# Minibinder replacements against a Mobiluncus GNAT-family acetyltransferase

Target acetyltransferase: MTVNVRPPEVQDAAGMGVAHARMWLALYGKFIDPKYLGRFDEAVLVDQWHRLLTSDPAGRRIAIAVEHGRVIGIAMTVPTIRTENVTPPARDREVSMHYLMPEYQGRGIGRRLLEYVIGPREPAQLWLPSGYEGEKRAHRIYRRAGFLSDGAVTGREVNYGLTLNRMVR

Starting binder: KFVDVLEFKYSGARLIDAVYVEDDDDDDDDDYYVAALELGDGEIRYYLLREDDDGRPVLREISEEEALRRARR

Backbone model:
């Protein structure tokens, strides 16, 4: 019954990769072009997490939610990467990842993850995909955390055919 | 230091290669990475990744030709 929210260690990379692949596909898998589904291979994501966790932190903050040794949620914020000749960032901190296994929703775990990676009033931005089943729930969660849509939108090709809408706090 | 985050900027992206480039002039202000990133749709994009004066990460998309030229440094 006890969910632990904590920063990851390198040995968590395997559990994070498995959880990341499963959570992403559970949220978006039926709404994206099927030709992209193989990109969420567990082994690929395990390797990517291992490399990230063994590299310079570079200002990123990561939290995982763990129950009975199993990763069930991941959140990450990073310094916002500015891309030249593209809409400039609204904030210097970006929520780049915020996932929770569906069966763990509604218990405040998503909020605990988010609070681990940004301060309670710390300015931040995020890009919320649209056109998927969980969109309204996610939007409501971020509104309660103080985020508001600002009208900025980014392209679909980079996002597997999903439109991303920026929310800012 | 931001190179490893690039794979997480775009879901499903894979970092194919990244080459650190030192500017050969004496002032050091323009060190950067040349990065090749395979996006989720299989398309390969090339970037310069540098830090601005405040240490914040900045990307500039570049052509394959420019990436190859810069990486031969």
């Amino acid at each position: 019954m006890t969910v632990n929210v904590r920063p990851p260690e390198v040995q968590d990379a395997a559990g994070m990769g498995v959880a990341h692949a499963r959570m992403w596909l559970a949220l978006y898998g039926k709404f994206i072009d099927p030709k992209y589904l193989g990109r969420f291979d567990e082994a690929v994501l395990v390797d990517q997490w291992h490399r990230l966790l063994t590299s310079d932190p570079a200002g990123r903050r990561i939290a995982i939610a763990v129950e009975h040794g199993r990763v069930i949620g991941i959140a990450m914020t990073v310094p916002t990467i500015r891309t030249e000749n593209v809409t400039p960032p609204a904030r210097d901190r970006e929520v780049s990842m915020h996932y929770l296994m569906p069966e763990y929703q509604g218990r405040g775990i998503g909020r605990r993850l988010l609070e681990y990676v940004i301060g309670p009033r710390e300015p931040a931005q995020l890009w919320l995909p649209s056109g998927y089943e969980g969109e309204k729930r996610a939007h409501r969660i971020y509104r309660r955390a103080g985020f508001l849509s600002d009208g900025a939108v980014t392209g679909r090709e980079v996002n597997y055919g999903l439109t991303l809408n920026r929310m800012v706090r | 230091k931001f190179v490893d985050v690039l794979e997480f900027k775009y879901s499903g992206a894979r970092l194919i290669d990244a080459v650190y480039v030192e500017d050969d002039d004496d002032d050091d202000d323009d060190d950067y990475y040349v990065a090749a990133l395979e996006l989720g749709d299989g398309e390969i994009r090339y970037y310069l990744l540098r830090e601005d004066d405040d240490g914040r990460p900045v990307l500039r998309e570049i052509s394959e030709e420019e990436a190859l030229r810069r990486a031969r440094r």

All structures and outcomes came from modelled complexes; none was measured.

## The loops and first helix

The first candidate combined E38V and G40F. Binder E38 had formed a salt bridge with target R39, and G40 a backbone hydrogen bond to it. The pair came out far behind the start in the prediction. The phenylalanine reached target W24, Y36, F40 and Y160, but valine only grazed R39, so the lost charge pair may have outweighed the added packing.

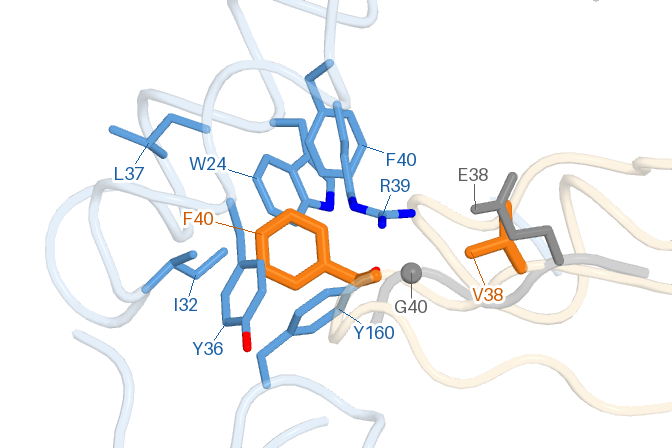
G40F and E38V near target W24, Y36 and R39, with old side chains gray, new ones orange and target residues blue. Throughout, dashed lines are the polar contacts of just the one model drawn; a bond that most other predictions lack is treated as absent in the text.

Next came K1S and A13S. Binder K1 had rested against target D56 and A58, while A13's backbone bonded to target Q48. The pair was predicted to be beneficial and became the incumbent. S1 made a backbone hydrogen bond with target D56, S13 kept its bond, and binder E7 gained one to Q48. Better polar pairing may explain the gain.

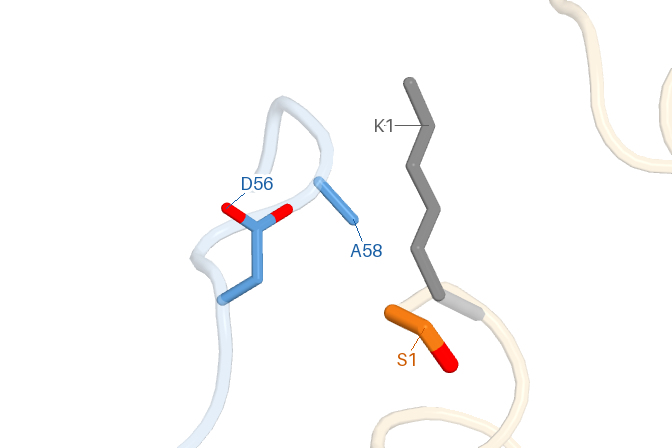
K1S beside target D56 and A58.

S11T, D41V and L59N followed. Binder S11 had a backbone bond to target Y160, D41 grazed target Y36, and L59 lay against target I81. The model made binding much less likely. N59 added a hydrogen bond to target T83, but T11 settled against target W24 and F40 without the Y160 bond, a plausible cost.

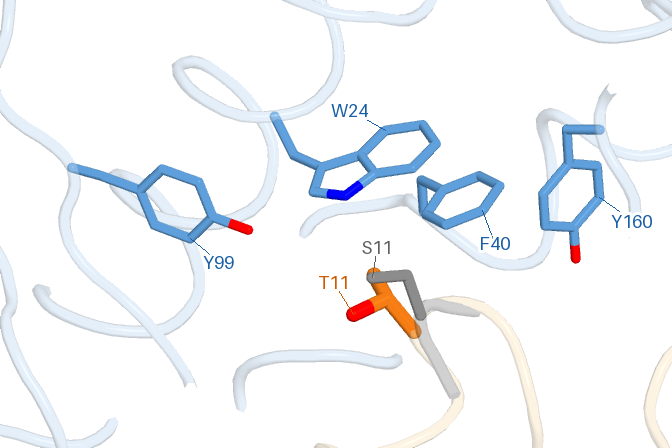
S11T among target W24, F40 and Y160.

G12D, R50K and V58D altered a glycine whose backbone bonded to target R39 and two residues touching target E84, R50 through a salt bridge. The set was predicted to be strongly deleterious. No reliable pose emerged, leaving crowding at binder position 12 or repulsion from E84 as guesses.

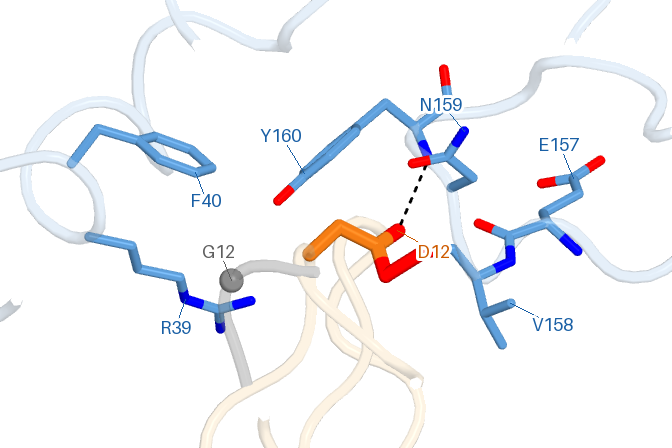
G12D near target R39, F40 and Y160.

V5Y and E7K changed the binder's helix, where V5 had touched target V78 and E7 had paired with target Q48 and R51. This candidate fell far behind in the prediction. Its placement was uncertain, though lysine facing R51 could have turned attraction into repulsion.

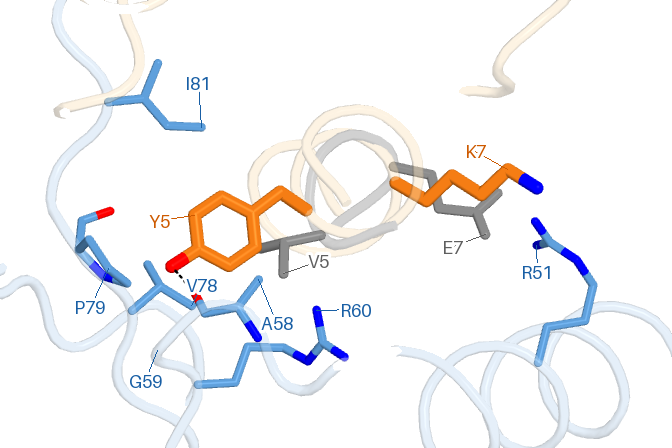
V5Y and E7K near target R51 and V78.

G12K and L59M revisited the binder residues contacting target R39 and I81, respectively. Together they were predicted to be very harmful. M59 kept leucine's contacts and K12 reached target W24, F40 and Y160, but the binder's helix lost contacts with target S55 and Q48. Fitting a side chain into the loop may have disturbed its neighbours.

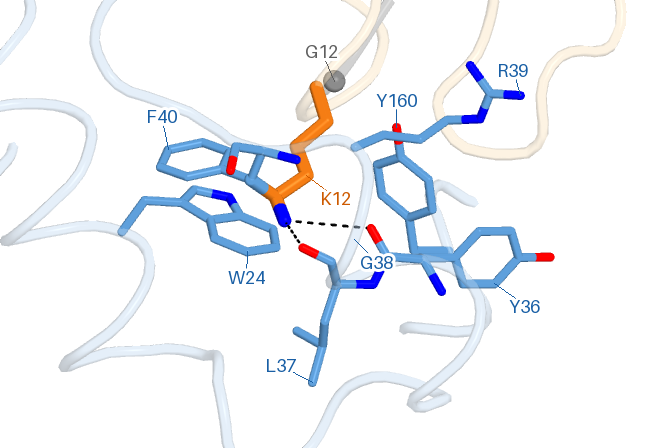
G12K among target W24, R39, F40 and Y160.

E7T, K9T and R60Y came next. Binder E7 had engaged target Q48 and R51, K9 sat near the similarly charged target R156, and binder R60 touched target E84. Binding became far less likely, by the model. There was no dependable pose to interpret, although losing the R51 salt bridge was again a possible cause.

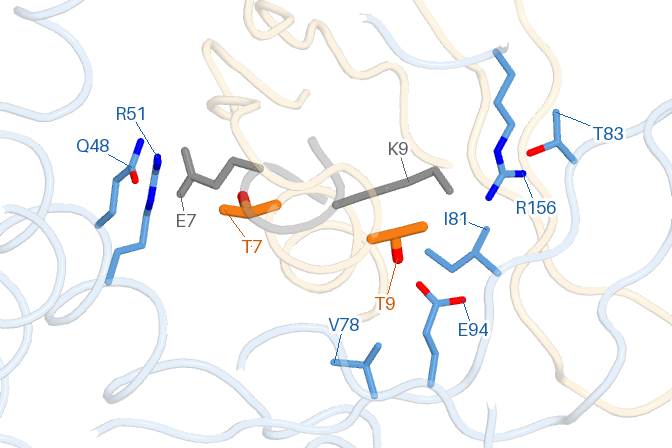
K9T and E7T near target Q48, R51 and R156.

## The strands and nearby loops

S1I, Y10F and R56Y replaced a serine bonded to target D56, a tyrosine against target R156 and V158, and an arginine salt-bridged to target D92. The candidate came out behind in the prediction. Y56 hydrogen-bonded to D92, but I1 and F10 held no steady contacts, and any of these changes could have mattered.

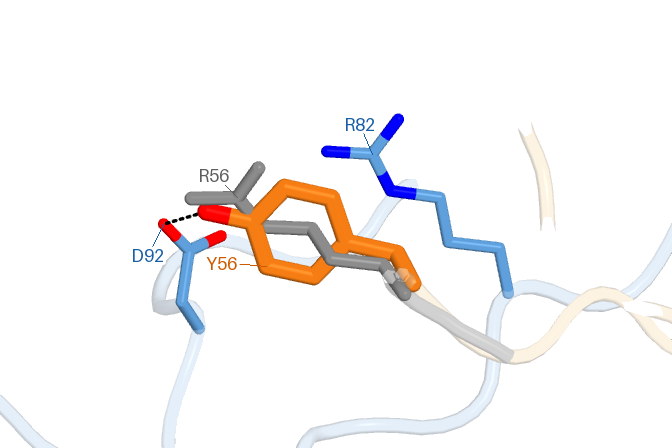
R56Y beside target R82 and D92.

L39F and V58A were tried together. Binder L39 had touched target V158 and R39, and V58 had touched target E84. The pair was predicted to be neutral, and the incumbent stayed. F39 still met V158, while binder A58 only brushed target R82 and binder R50 lost its E84 salt bridge, suggesting some latitude around E84.

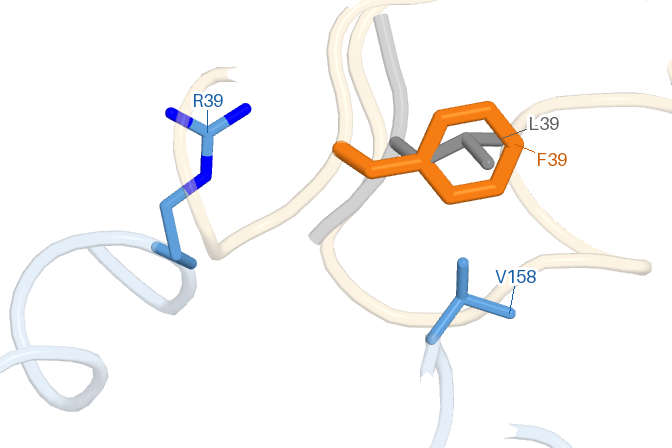
L39F beside target R39 and V158.

## The helix and the hydrophobic pocket

The next candidate carried F8Y and L39M. Binder F8 had nestled among target H20, Q48, W49, L52, M76 and M97, with L39 against target V158. The predicted effect was severely deleterious. The pose shifted, Y8 kept only L52 and M76, and M39 left V158. The largely nonpolar pocket probably accommodated a hydroxyl poorly.

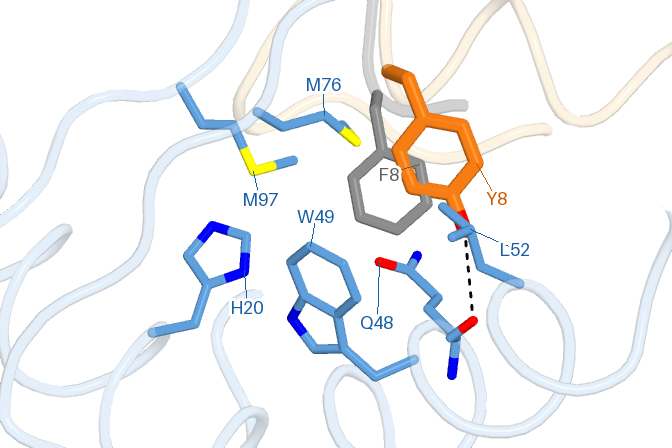
F8Y among target H20, W49, L52, M76 and M97.

D4E and P57A then accompanied the pocket replacement F8Y. Binder D4 had touched target S55, and P57 target P79 and I81. The trio trailed the incumbent by a wide predicted margin. E4 hydrogen-bonded to S55, but A57 lost P79, and Y8 again gave up target H20, Q48, W49 and M97, reinforcing the suspicion about tyrosine.

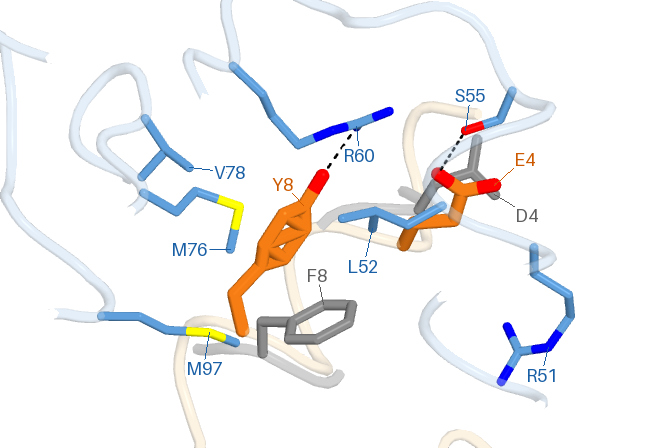
F8Y and D4E near target L52, S55 and M76.

D4Y, V5D and S11P changed residues that had contacted target S55, V78 and Y160, respectively. This candidate came out ahead in the prediction and became the incumbent. Y4 lay against target R51 and S55, D5 formed a salt bridge with target R60, and P11 met target F40 while preserving the Y160 backbone bond. Added packing, charge pairing and a stiffer loop could each have contributed.

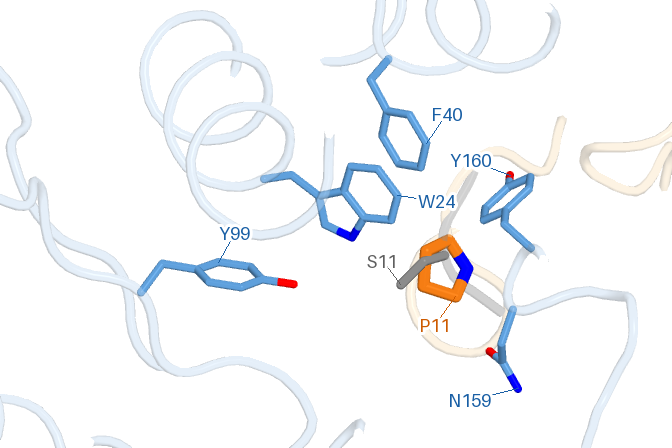
S11P among target W24, F40 and Y160.

## Loop, pocket and strand contacts

P11M, E38D and D41L followed. Binder P11 had engaged target F40 and Y160, E38 target R39, and D41 target Y36. The model judged this candidate much less likely to bind. D38 kept the salt bridge and L41 touched target K35 and Y36, but M11 traded its contacts for target W24. As with threonine, losing the Y160 bond may have hurt.

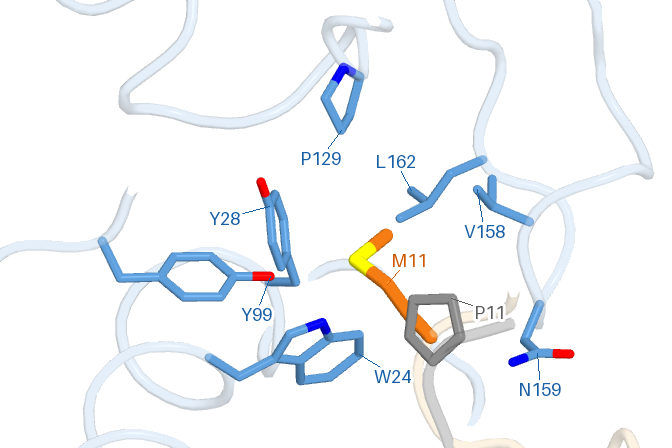
P11M near target W24, Y28 and Y99.

Y10L, R14Y and V58L came next. Binder Y10 had touched target V158; R14, target G38, R39 and V44; and V58, target E84. The set was predicted to be harmful. L10 moved to target E157, L58 to target R82, and Y14 lacked arginine's hydrogen bond to G38. These shifts possibly outweighed removing a positive charge near R39.

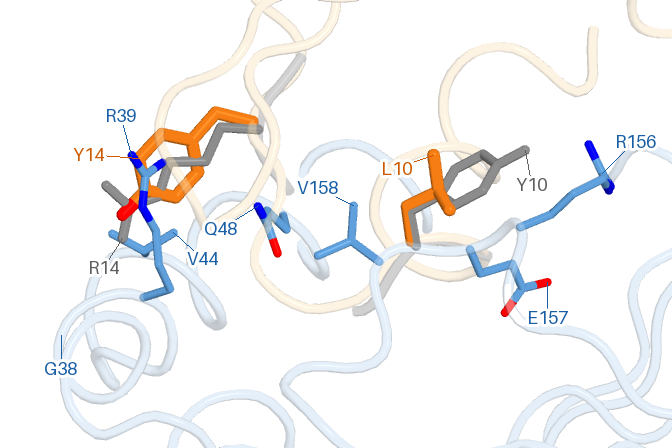
R14Y and Y10L near target R39, V44, E157 and V158.

F8V and R45F replaced the pocket phenylalanine and an arginine without a steady target partner. Predicted binding became less likely. F45 gained target E157, but V8 no longer reached target H20 or M76, suggesting an underfilled pocket.

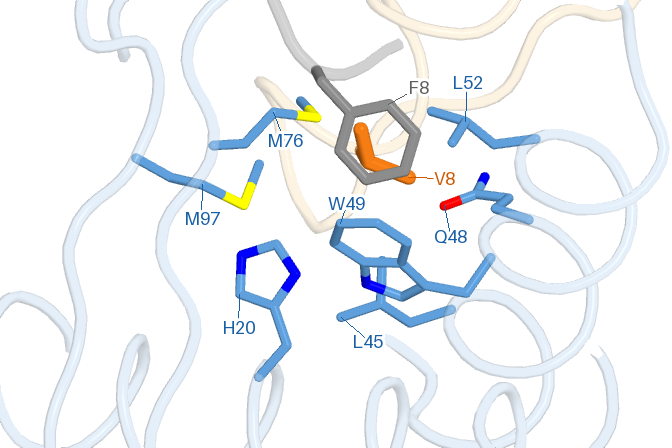
F8V among target H20, W49, L52 and M76.

Y4K, P57R and L59F changed a tyrosine against target R51 and S55, a proline against target P79 and I81, and a leucine also against I81. The candidate landed far behind in the prediction. Those contacts persisted and R57 added target A58, so local packing did not explain the result. Lost hydrogen bonds from binder E7 and R14 may have contributed.

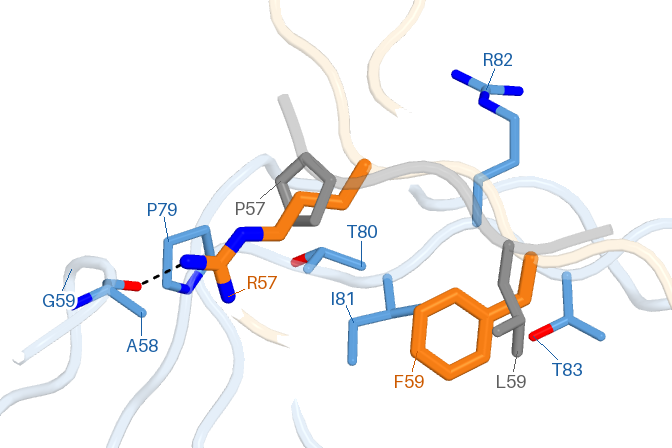
P57R and L59F near target A58, P79, I81 and R82.

## The whole interface

The best design carried K1S, D4Y, V5D, S11P and A13S. It came out far ahead of the start in the prediction, with a confidently modelled interface.

Final binder: SFVYDLEFKYPGSRLIDAVYVEDDDDDDDDDYYVAALELGDGEIRYYLLREDDDGRPVLREISEEEALRRARR

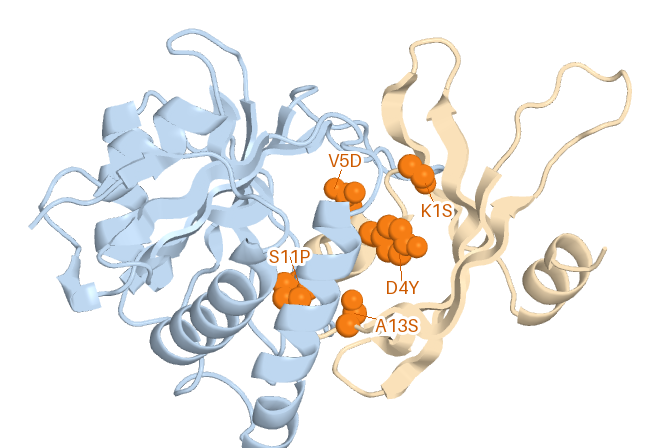
The final complex, with the target pale blue, the binder pale orange and side chains differing from the start as orange spheres.

The predictions favored phenylalanine at binder position 8, filling the target pocket around W49, L52 and M76, and glutamate at 7, facing target Q48 and R51. They preferred, as a group, an aromatic at 4, an acid at 5 opposite target R60, and proline at 11. The favored loop kept Y10 against target V158, a backbone bond from 11 to target Y160, and glycine at 12, while serines at 1 and 13 helped as a pair. Binder P57 and L59 covered target I81 and paired through their backbones with target R82 and E84, and binder E38 supplied an acid for target R39.

The predictions disfavored tyrosine or valine at binder position 8, removing the acid at 7, threonine or methionine at 11, and charged side chains at 12. Because every candidate combined replacements, each single-position preference remained an inference.